# Nanobody replacements against a DUF4258 domain-containing protein

Target, a DUF4258 domain-containing protein from Candidatus Kaiserbacteria: MKIEFTNHAQRRMRERNLSRRQLERFVSKPDSVEVSSKNSLRFLLKKRYRHRTSGKDHLLMAICERHGDVLVVVTIVDTSQIRKYS

Starting nanobody binder, numbered sequentially along the chain: QVQLVETGGGLVQAGGSLRLSCVASGGNFILLTMGWFRQAPGKERDFVAGINMISGDTYYQDSVKGRFTISRDNAKNTVYLQMNSLKPEDTAVYYCKARIIDFNSPRGLADVWGRGTLVTVSS

Folding the sequences together gives this model.
């Protein structure tokens, strides 16, 4: 399975100082997955982690789509507001 | 829906080799991780080896390092366990496990187990 990132996702990763390798690790080991009832190719990955620079727990979310043998990361959200998005 | 089928078990002399295969099929899914566990008579099921199906990273129980090699073929949804220098202590039923994204389930994330394949190592 190849992983690709949209231009939007890459911009969000740069804003959050997240590398491709970090995203590949997160995508492969999510805490939870939500599959879209309206688009069977789309899913949301969630993973809680300790944000190193702030010292706080964060929730990393990735909106993804499957296109054959390619997993496309459409966008990410990295937030300390874990309860709001859990 | 999603099924794992192990093959390659059997009887082998100590010092010999076997290659196990596990094929995932059925439904619409993405494999996240796959691995092998084993259960000897009267014992709990123990981790043997695992592979991240996305990154290719591998993990091994200490007792099998250097003797066992896990590998993948993503195009075939298959994982392999090459077992070399087999010992009587390796005698067990070997189970394949996968963690998947299941697009036919709203929960999405699932663990799937195979039925197992018996490996017997005679001294």
């Amino acid at each position: 399975m190849k992983i690709e990132f949209t231009n939007h996702a890459q911009r969000r990763m740069r804003e959050r100082n997240l590398s491709r390798r970090q995203l590949e690790r997160f995508v492969s080991k999510p805490d939870s997955v939500e599959v879209s009832s309206k688009n069977s190719l789309r899913f949301l990955l969630k993973k809680r982690y300790r944000h190193r620079t702030s010292g706080k727990d964060h929730l990393l979310m990735a909106i993804c789509e499957r296109h054959g043998d390619v997993l496309v990361v459409v966008t990410i959200v990295d937030t300390s507001q874990i309860r709001k998005y859990s | 829906q999603v099924q794992l089928v192990e093959t390659g078990g059997g009887l082998v002399q100590a010092g010999g080799s076997l290659r196990l295969s596990c094929v995932a099929s059925g439904g619409n899914f993405i494999l996240l991780t796959m691995g092998w566990f084993r259960q000897a008579p009267g014992k709990e099921r123990d981790f043997v080896a695992g592979i991240n199906m996305i990154s290719g990273d591998t993990y091994y129980q200490d007792s099998v390092k250097g003797r066992f090699t896990i590998s993948r073929d993503n195009a075939k949804n298959t994982v392999y366990l090459q077992m070399n220098s087999l010992k009587p202590e390796d005698t067990a039923v070997y189970y394949c496990k996968a963690r998947i994204i299941d697009f036919n389930s709203p929960r999405g994330l699932a663990d799937v187990w195979g039925r197992g394949t018996l490996v017997t190592v005679s001294s």

All structures and binding effects described here are predicted by computation, not measured in a laboratory.

## I30L/R107Y

What is your call on I30L/R107Y: keep, cut or indifferent?

Prediction: Cut; modelled binding worsens greatly. In the template, the best design so far, binder I30 in CDR1 rests against target M1, F43 and R66, while binder R107 in CDR3 only grazes target V33. The mutant has no reliable binding position. Leucine branches differently and tyrosine removes a positive charge, so either could be responsible.

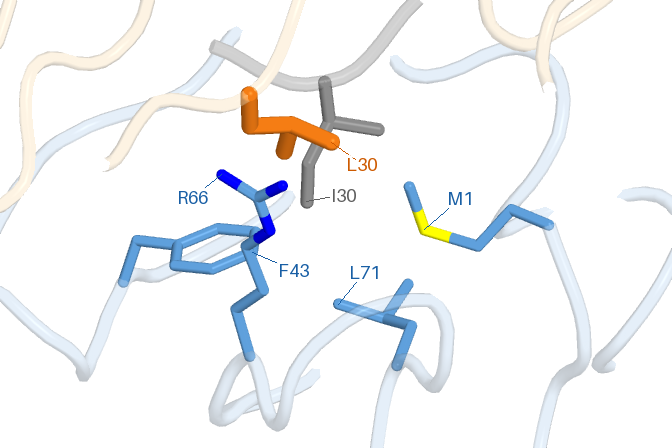
I30L near target M1, F43, R66 and L71, with the old side chain gray, the new one orange and target residues blue. The close-ups each come from a single predicted structure, whose polar contacts are dashed; the text counts only contacts that most of the models share.

## S105P/R107L

Would S105P/R107L hurt the binder's grip on the target?

Prediction: Yes, it is expected to weaken binding. Binder S105 and R107, both in CDR3, lightly touch target V35 and V33, respectively. The mutant's placement is uncertain, so its contacts are unknown. Proline may constrain the loop awkwardly, or the arginine may matter more than its slight contact suggests. The starting design remains the template.

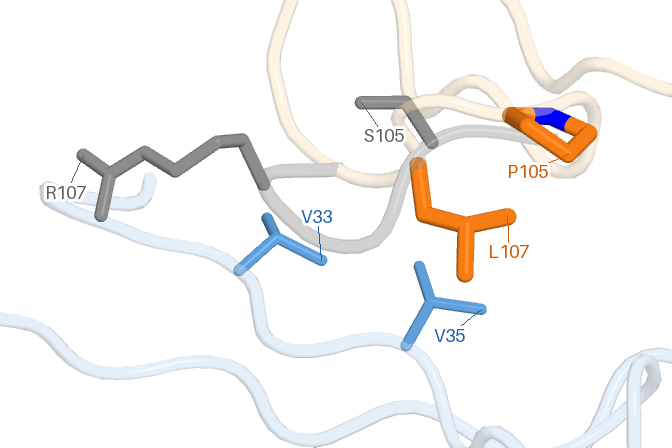
S105P/R107L overlaid on the template's pose, near target V33 and V35.

## L32S/N52F

True or false: L32S/N52F would cost the binder some of its binding.

Prediction: True, much of the computed binding is lost. Binder L32 in CDR1 lies against target P30, and binder N52 in CDR2 hydrogen-bonds to target S28. No dependable complex emerges for the mutant. Serine offers little nonpolar surface and a phenylalanine side chain cannot replace that hydrogen bond, so both replacements plausibly do harm. Neither is retained.

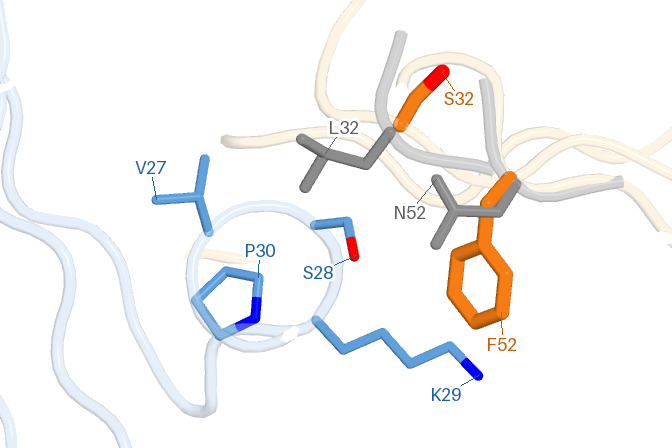
L32S/N52F overlaid on the template's pose, near target S28 and P30.

## N28Q/F103W

Keep, cut or indifferent: where does N28Q/F103W belong?

Prediction: Cut; predicted binding falls sharply. Binder N28 in CDR1 skims target S40 and R66, while binder F103 in CDR3 sits against target V35, L41, F43 and R66. The mutant cannot be placed with confidence. Tryptophan may be too bulky for that patch, although the longer glutamine cannot be ruled out as a cause.

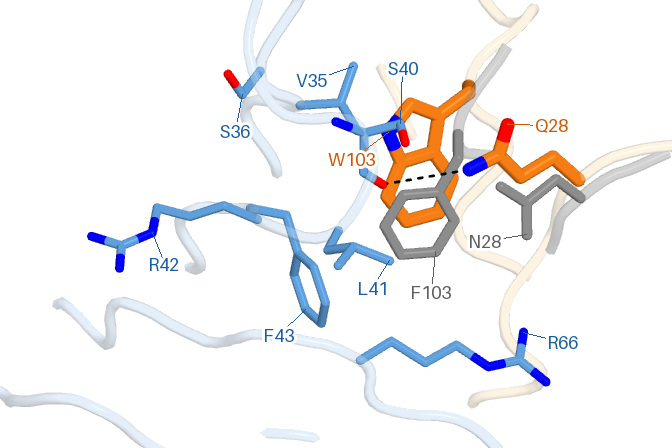
N28Q/F103W near target V35, S40, L41, F43 and R66.

## I54V/L109I

Would I54V/L109I loosen the binder's hold?

Prediction: Yes, modelled binding weakens. Binder I54 in CDR2 meets target M1, I3 and S28, and binder L109 in CDR3 meets target V33. How the mutant would sit is unclear. Both replacements stay hydrophobic, but valine is shorter and isoleucine branches closer to the backbone, which suggests that reach or shape matters at one or both sites. The template stands.

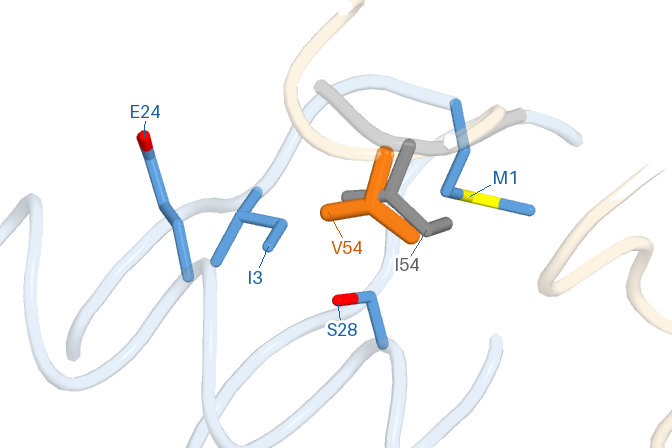
I54V near target M1, I3, E24 and S28.

## I101L

True or false: I101L would cost the binder some binding.

Prediction: True, and the predicted loss is large. Binder I101 in CDR3 nestles against V33 and F43 on the target's strands. With leucine, no trustworthy arrangement of the complex is found. The two side chains are isomers, so the likely issue is shape: isoleucine's early branch may fit this surface or steady the loop. I101 stays.

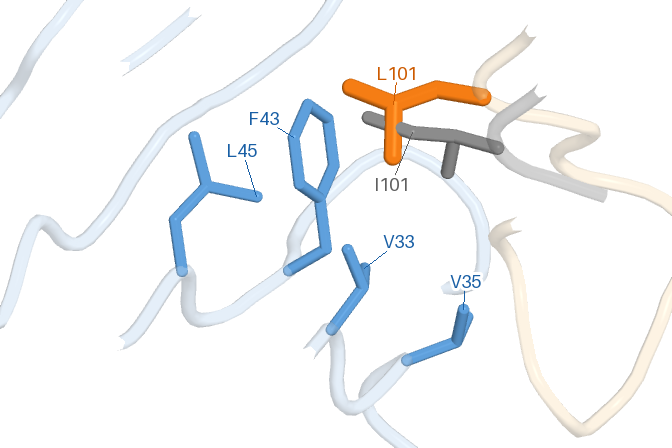
I101L near target V33, V35, F43 and L45.

## S55N/S105L

What is your call on S55N/S105L: keep, cut or indifferent?

Prediction: Keep; computed binding improves. Binder position 55 in CDR2 has no lasting target contact as serine or asparagine, and L105 in CDR3 brushes target V35 just as serine did. However, neighbouring binder P106 gains a backbone-to-backbone hydrogen bond with V35. The loop may settle better against that strand, though neither replacement can be credited alone. This mutant becomes the template.

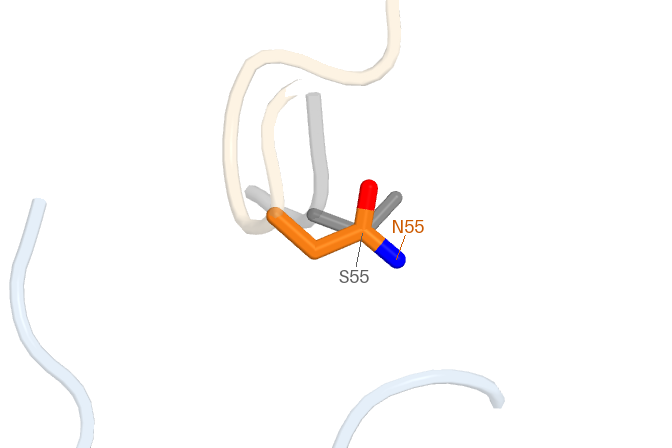
S55N, with no target residue close enough to be drawn.

## R107Q

Would R107Q hurt the binder's grip?

Prediction: Yes, it is expected to weaken binding greatly. Binder position 107 makes only glancing contact with target V33 before and after, so the contacts do not explain the result. Arginine's charge may suit a strand carrying target D31 and E34, an inference consistent with the earlier tyrosine and leucine mutants. R107 stays.

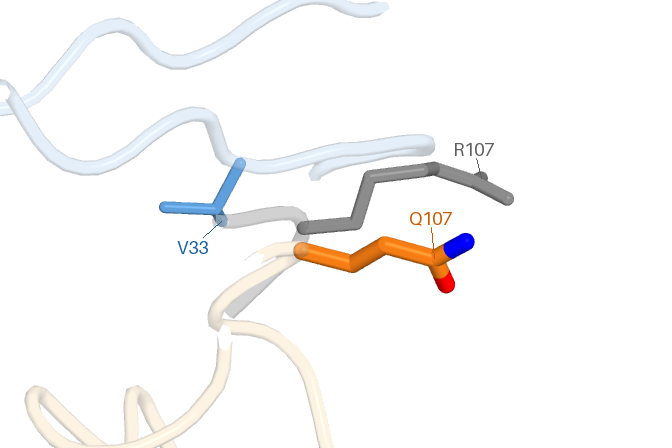
R107Q near target V33.

## F103L

True or false: F103L would cost the binder some binding.

Prediction: False; it makes a large gain in predicted binding. In the current template, binder F103 contacts target V35, L41 and F43. Leucine keeps V35 and F43 but gives up L41. A smaller, nonaromatic side chain may sit more comfortably on this hydrophobic patch, which would also fit the poor showing of the tryptophan mutant. F103L joins the template.

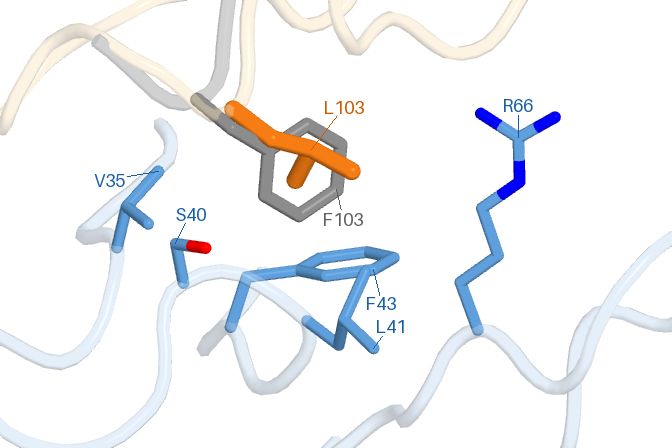
F103L near target V35, L41 and F43.

## L103F/R107S

Keep, cut or indifferent: how would you judge L103F/R107S?

Prediction: Cut; modelled binding is far worse. The restored binder F103 retains target V35 and F43 and adds S40, while binder S107 grazes target V33 as arginine did. The backbone hydrogen bond between binder P106 and target V35 disappears. Earlier single replacements favor both L103 and R107, so each change probably contributes.

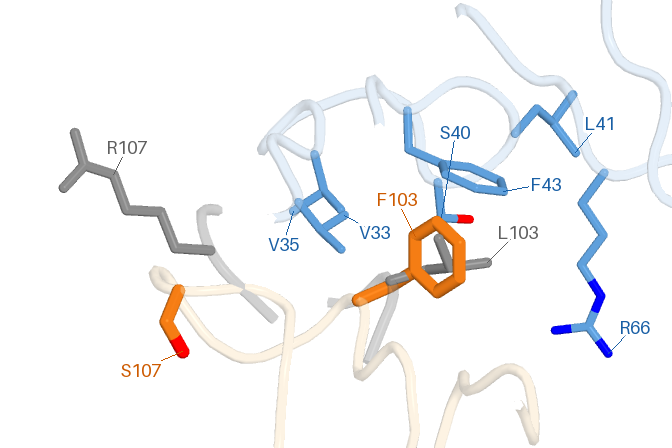
L103F/R107S near target V33, V35, S40 and F43.

## T33I/D111N

Would T33I/D111N weaken the binder's hold?

Prediction: No, it is expected to strengthen it. In CDR1, binder T33 just reaches target S28, and isoleucine lightly touches both S28 and K29. Binder position 111 in CDR3 has no persistent target contact either way. Added nonpolar surface or removal of a negative charge could help, but these faint contacts do not settle the cause. Both replacements enter the template.

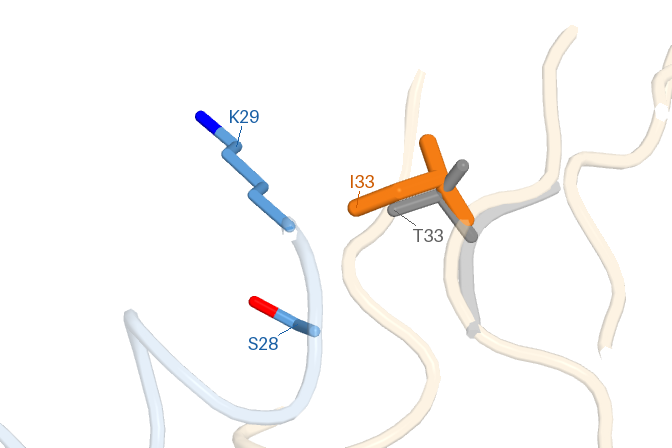
T33I near target S28 and K29.

## I30F/L32I

True or false: I30F/L32I would sacrifice some binding.

Prediction: True, predicted binding drops steeply. Binder I30 now contacts target M1, F43 and L71, and phenylalanine adds R66 and V70. At binder position 32, isoleucine keeps target S28 but loses P30. Elsewhere, binder I54 gains target M1, but binder L103 loses target V35, and binder N55 loses a contact it has in this template with target E24. Reshaping CDR1 seems to unsettle the other loops, and the template is unchanged.

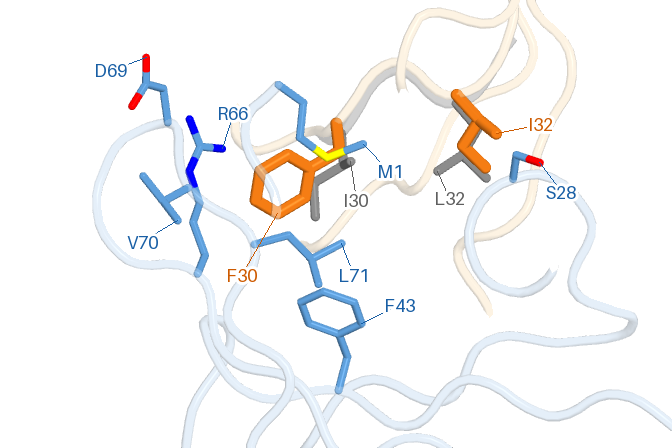
I30F/L32I near target M1, S28, F43, R66, V70 and L71.

## I30W/P106I

What is your call on I30W/P106I: keep, cut or indifferent?

Prediction: Cut; computed binding worsens greatly. Binder W30 keeps target M1 and L71 and reaches R66, D69 and V70, but leaves F43. Binder I106 preserves proline's backbone hydrogen bond to target V35. Binder I54 and N55 both lose target E24. The large ring may pull the binder away from the target's helix, although losing proline's rigidity could also matter.

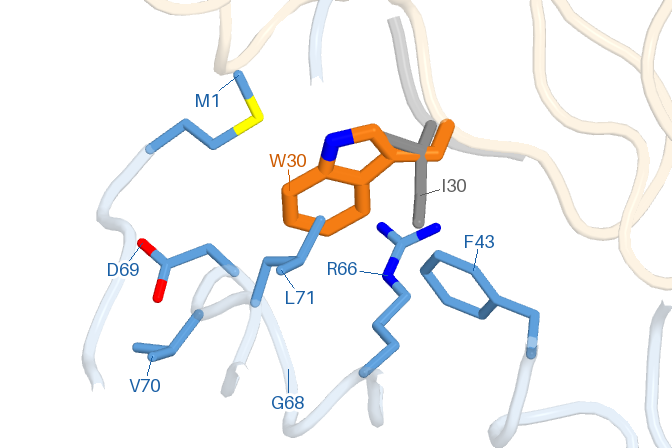
I30W near target M1, F43, R66, D69, V70 and L71.

## I101E

Would I101E hurt the binder's grip?

Prediction: Yes, modelled binding weakens severely. Binder I101 covers target V33 and F43, whereas the glutamate mutant has no credible docked position. Burying a charge against these nonpolar residues is probably costly. Since leucine also fares badly, this site appears to need isoleucine's shape as well as its hydrophobicity, and the template keeps it.

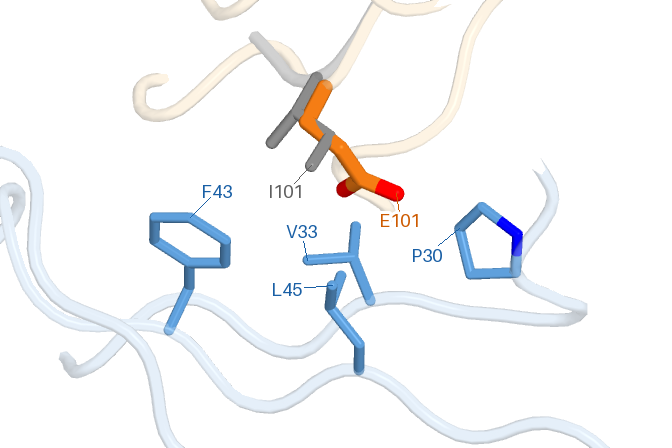
I101E overlaid on the template's pose, near target V33 and F43.

## L103F/P106R

True or false: L103F/P106R would cost the binder some binding.

Prediction: True, the predicted cost is heavy. Binder position 103 contacts target V35, F43 and R66 with either side chain here, and binder R106 maintains the backbone bond to V35. Further away, binder I30 loses target L71, and binder framework residue N74 loses target M1. Given the F103L result, the ring is the likelier cause, perhaps by shifting the binder. Neither replacement is adopted.

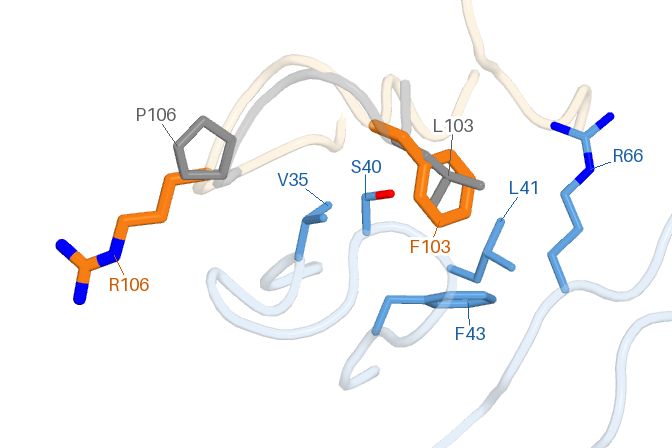
L103F/P106R near target V35, F43 and R66.

## D102N/P106R

Keep, cut or indifferent: where does D102N/P106R belong?

Prediction: Indifferent; computed binding is about flat. Binder position 102 in CDR3 only skims target V35 in both forms. Binder R106 retains the backbone bond to V35 and adds a salt bridge to target E34, but binder N28 loses a hydrogen bond to target R66. These effects may cancel. Arginine at 106 looks tolerable, which further implicates L103F in the previous mutant. The template stays as it is.

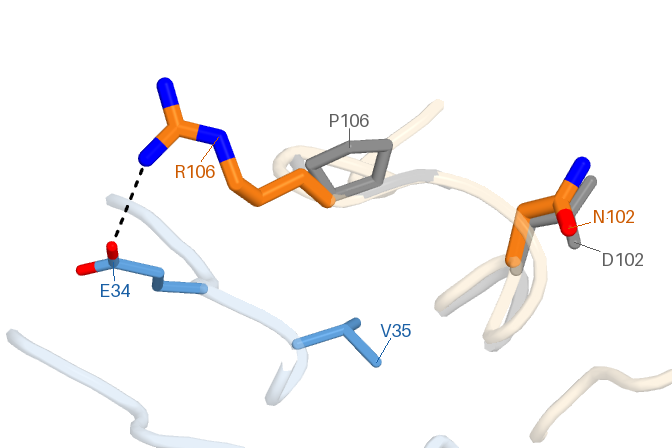
D102N/P106R near target E34 and V35.

## I33Y/P106T

Would I33Y/P106T loosen the binder's hold?

Prediction: Yes, binding is expected to weaken. Binder I33 brushes target S28 and K29, while tyrosine makes no consistent target contact. Binder T106 keeps the backbone bond to target V35, and binder R107 gains a salt bridge to target E34. A poor fit for tyrosine or a more flexible CDR3 may outweigh that new charge pair. Both replacements are dropped.

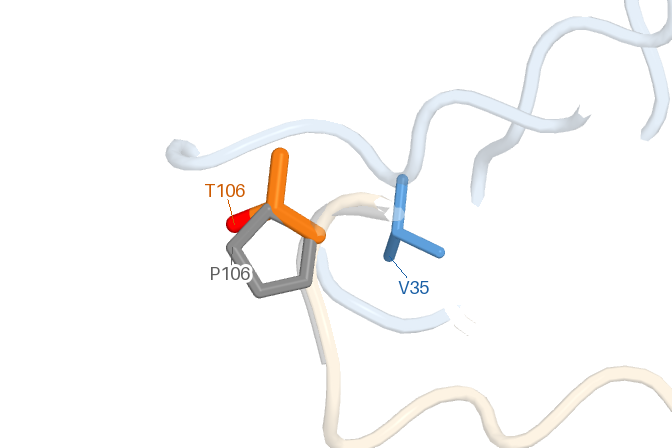
P106T near target V35.

## I30W/N55K

True or false: I30W/N55K would cost the binder some binding.

Prediction: True, much of the predicted binding is lost. In the template, binder I30 rests on target M1, F43 and L71, and binder N55 on target E24. Lysine might in principle pair with that glutamate, but the mutant's position is too uncertain to tell. Tryptophan is the stronger suspect, given the earlier mutants with rings at position 30, though it is never tested alone. The template is retained.

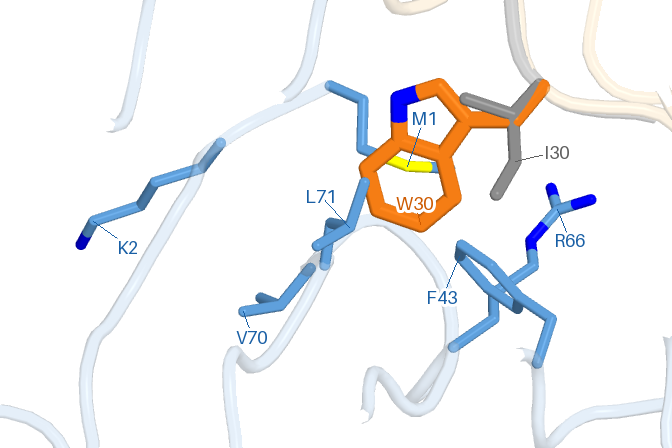
I30W overlaid on the template's pose, near target M1, F43, R66 and L71.

## The final design

The best design carries T33I/S55N/F103L/S105L/D111N. It is predicted to bind far better than the starting nanobody, with a confidently modelled interface.

Final sequence: QVQLVETGGGLVQAGGSLRLSCVASGGNFILLIMGWFRQAPGKERDFVAGINMINGDTYYQDSVKGRFTISRDNAKNTVYLQMNSLKPEDTAVYYCKARIIDLNLPRGLANVWGRGTLVTVSS

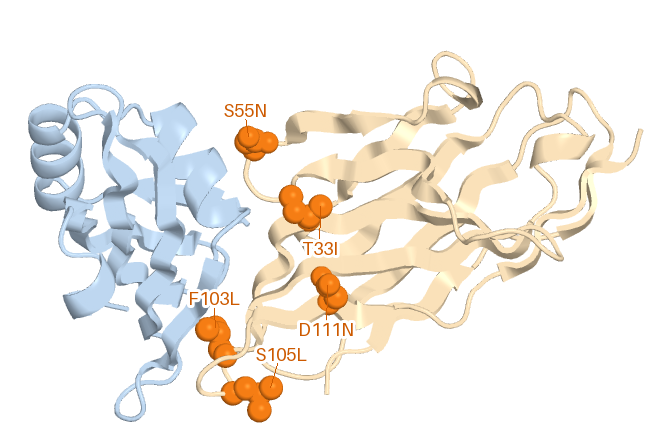
The whole final complex, with the target pale blue, the binder pale orange and side chains that differ from the start shown as orange spheres.

## What this target wants from a binder

The predictions favor medium-sized aliphatic side chains on the target's strand surface around V33, V35 and F43. The clearest preferences are binder I101, against V33 and F43, and binder L103, against V35, F43 and R66. Binder L109 extends this coverage to target P30, S32 and V33. Binder P106 bonds to target V35 through its backbone, an interaction that other side chains can preserve. Arginine is favored at binder position 107 despite its slight contact.

In CDR1, the models favor binder I30 against target M1, F43 and L71, and binder L32 against target S28 and P30, while binder N28 and the backbone of F29 hydrogen-bond to target R66. In CDR2, binder N52 hydrogen-bonds to target S28, binder I54 covers target I3, E24 and S28, and binder N55 rests on E24. These preferences are less certain because they come from paired replacements or contacts alone, as is the value of binder I33, L105 and N111.

The predictions argue against aromatic rings at binder position 103 and probably 30, leucine or glutamate at 101, and giving up R107. They also caution against assuming that a similar side chain is safe, or that extra contacts or a new salt bridge will improve modelled binding.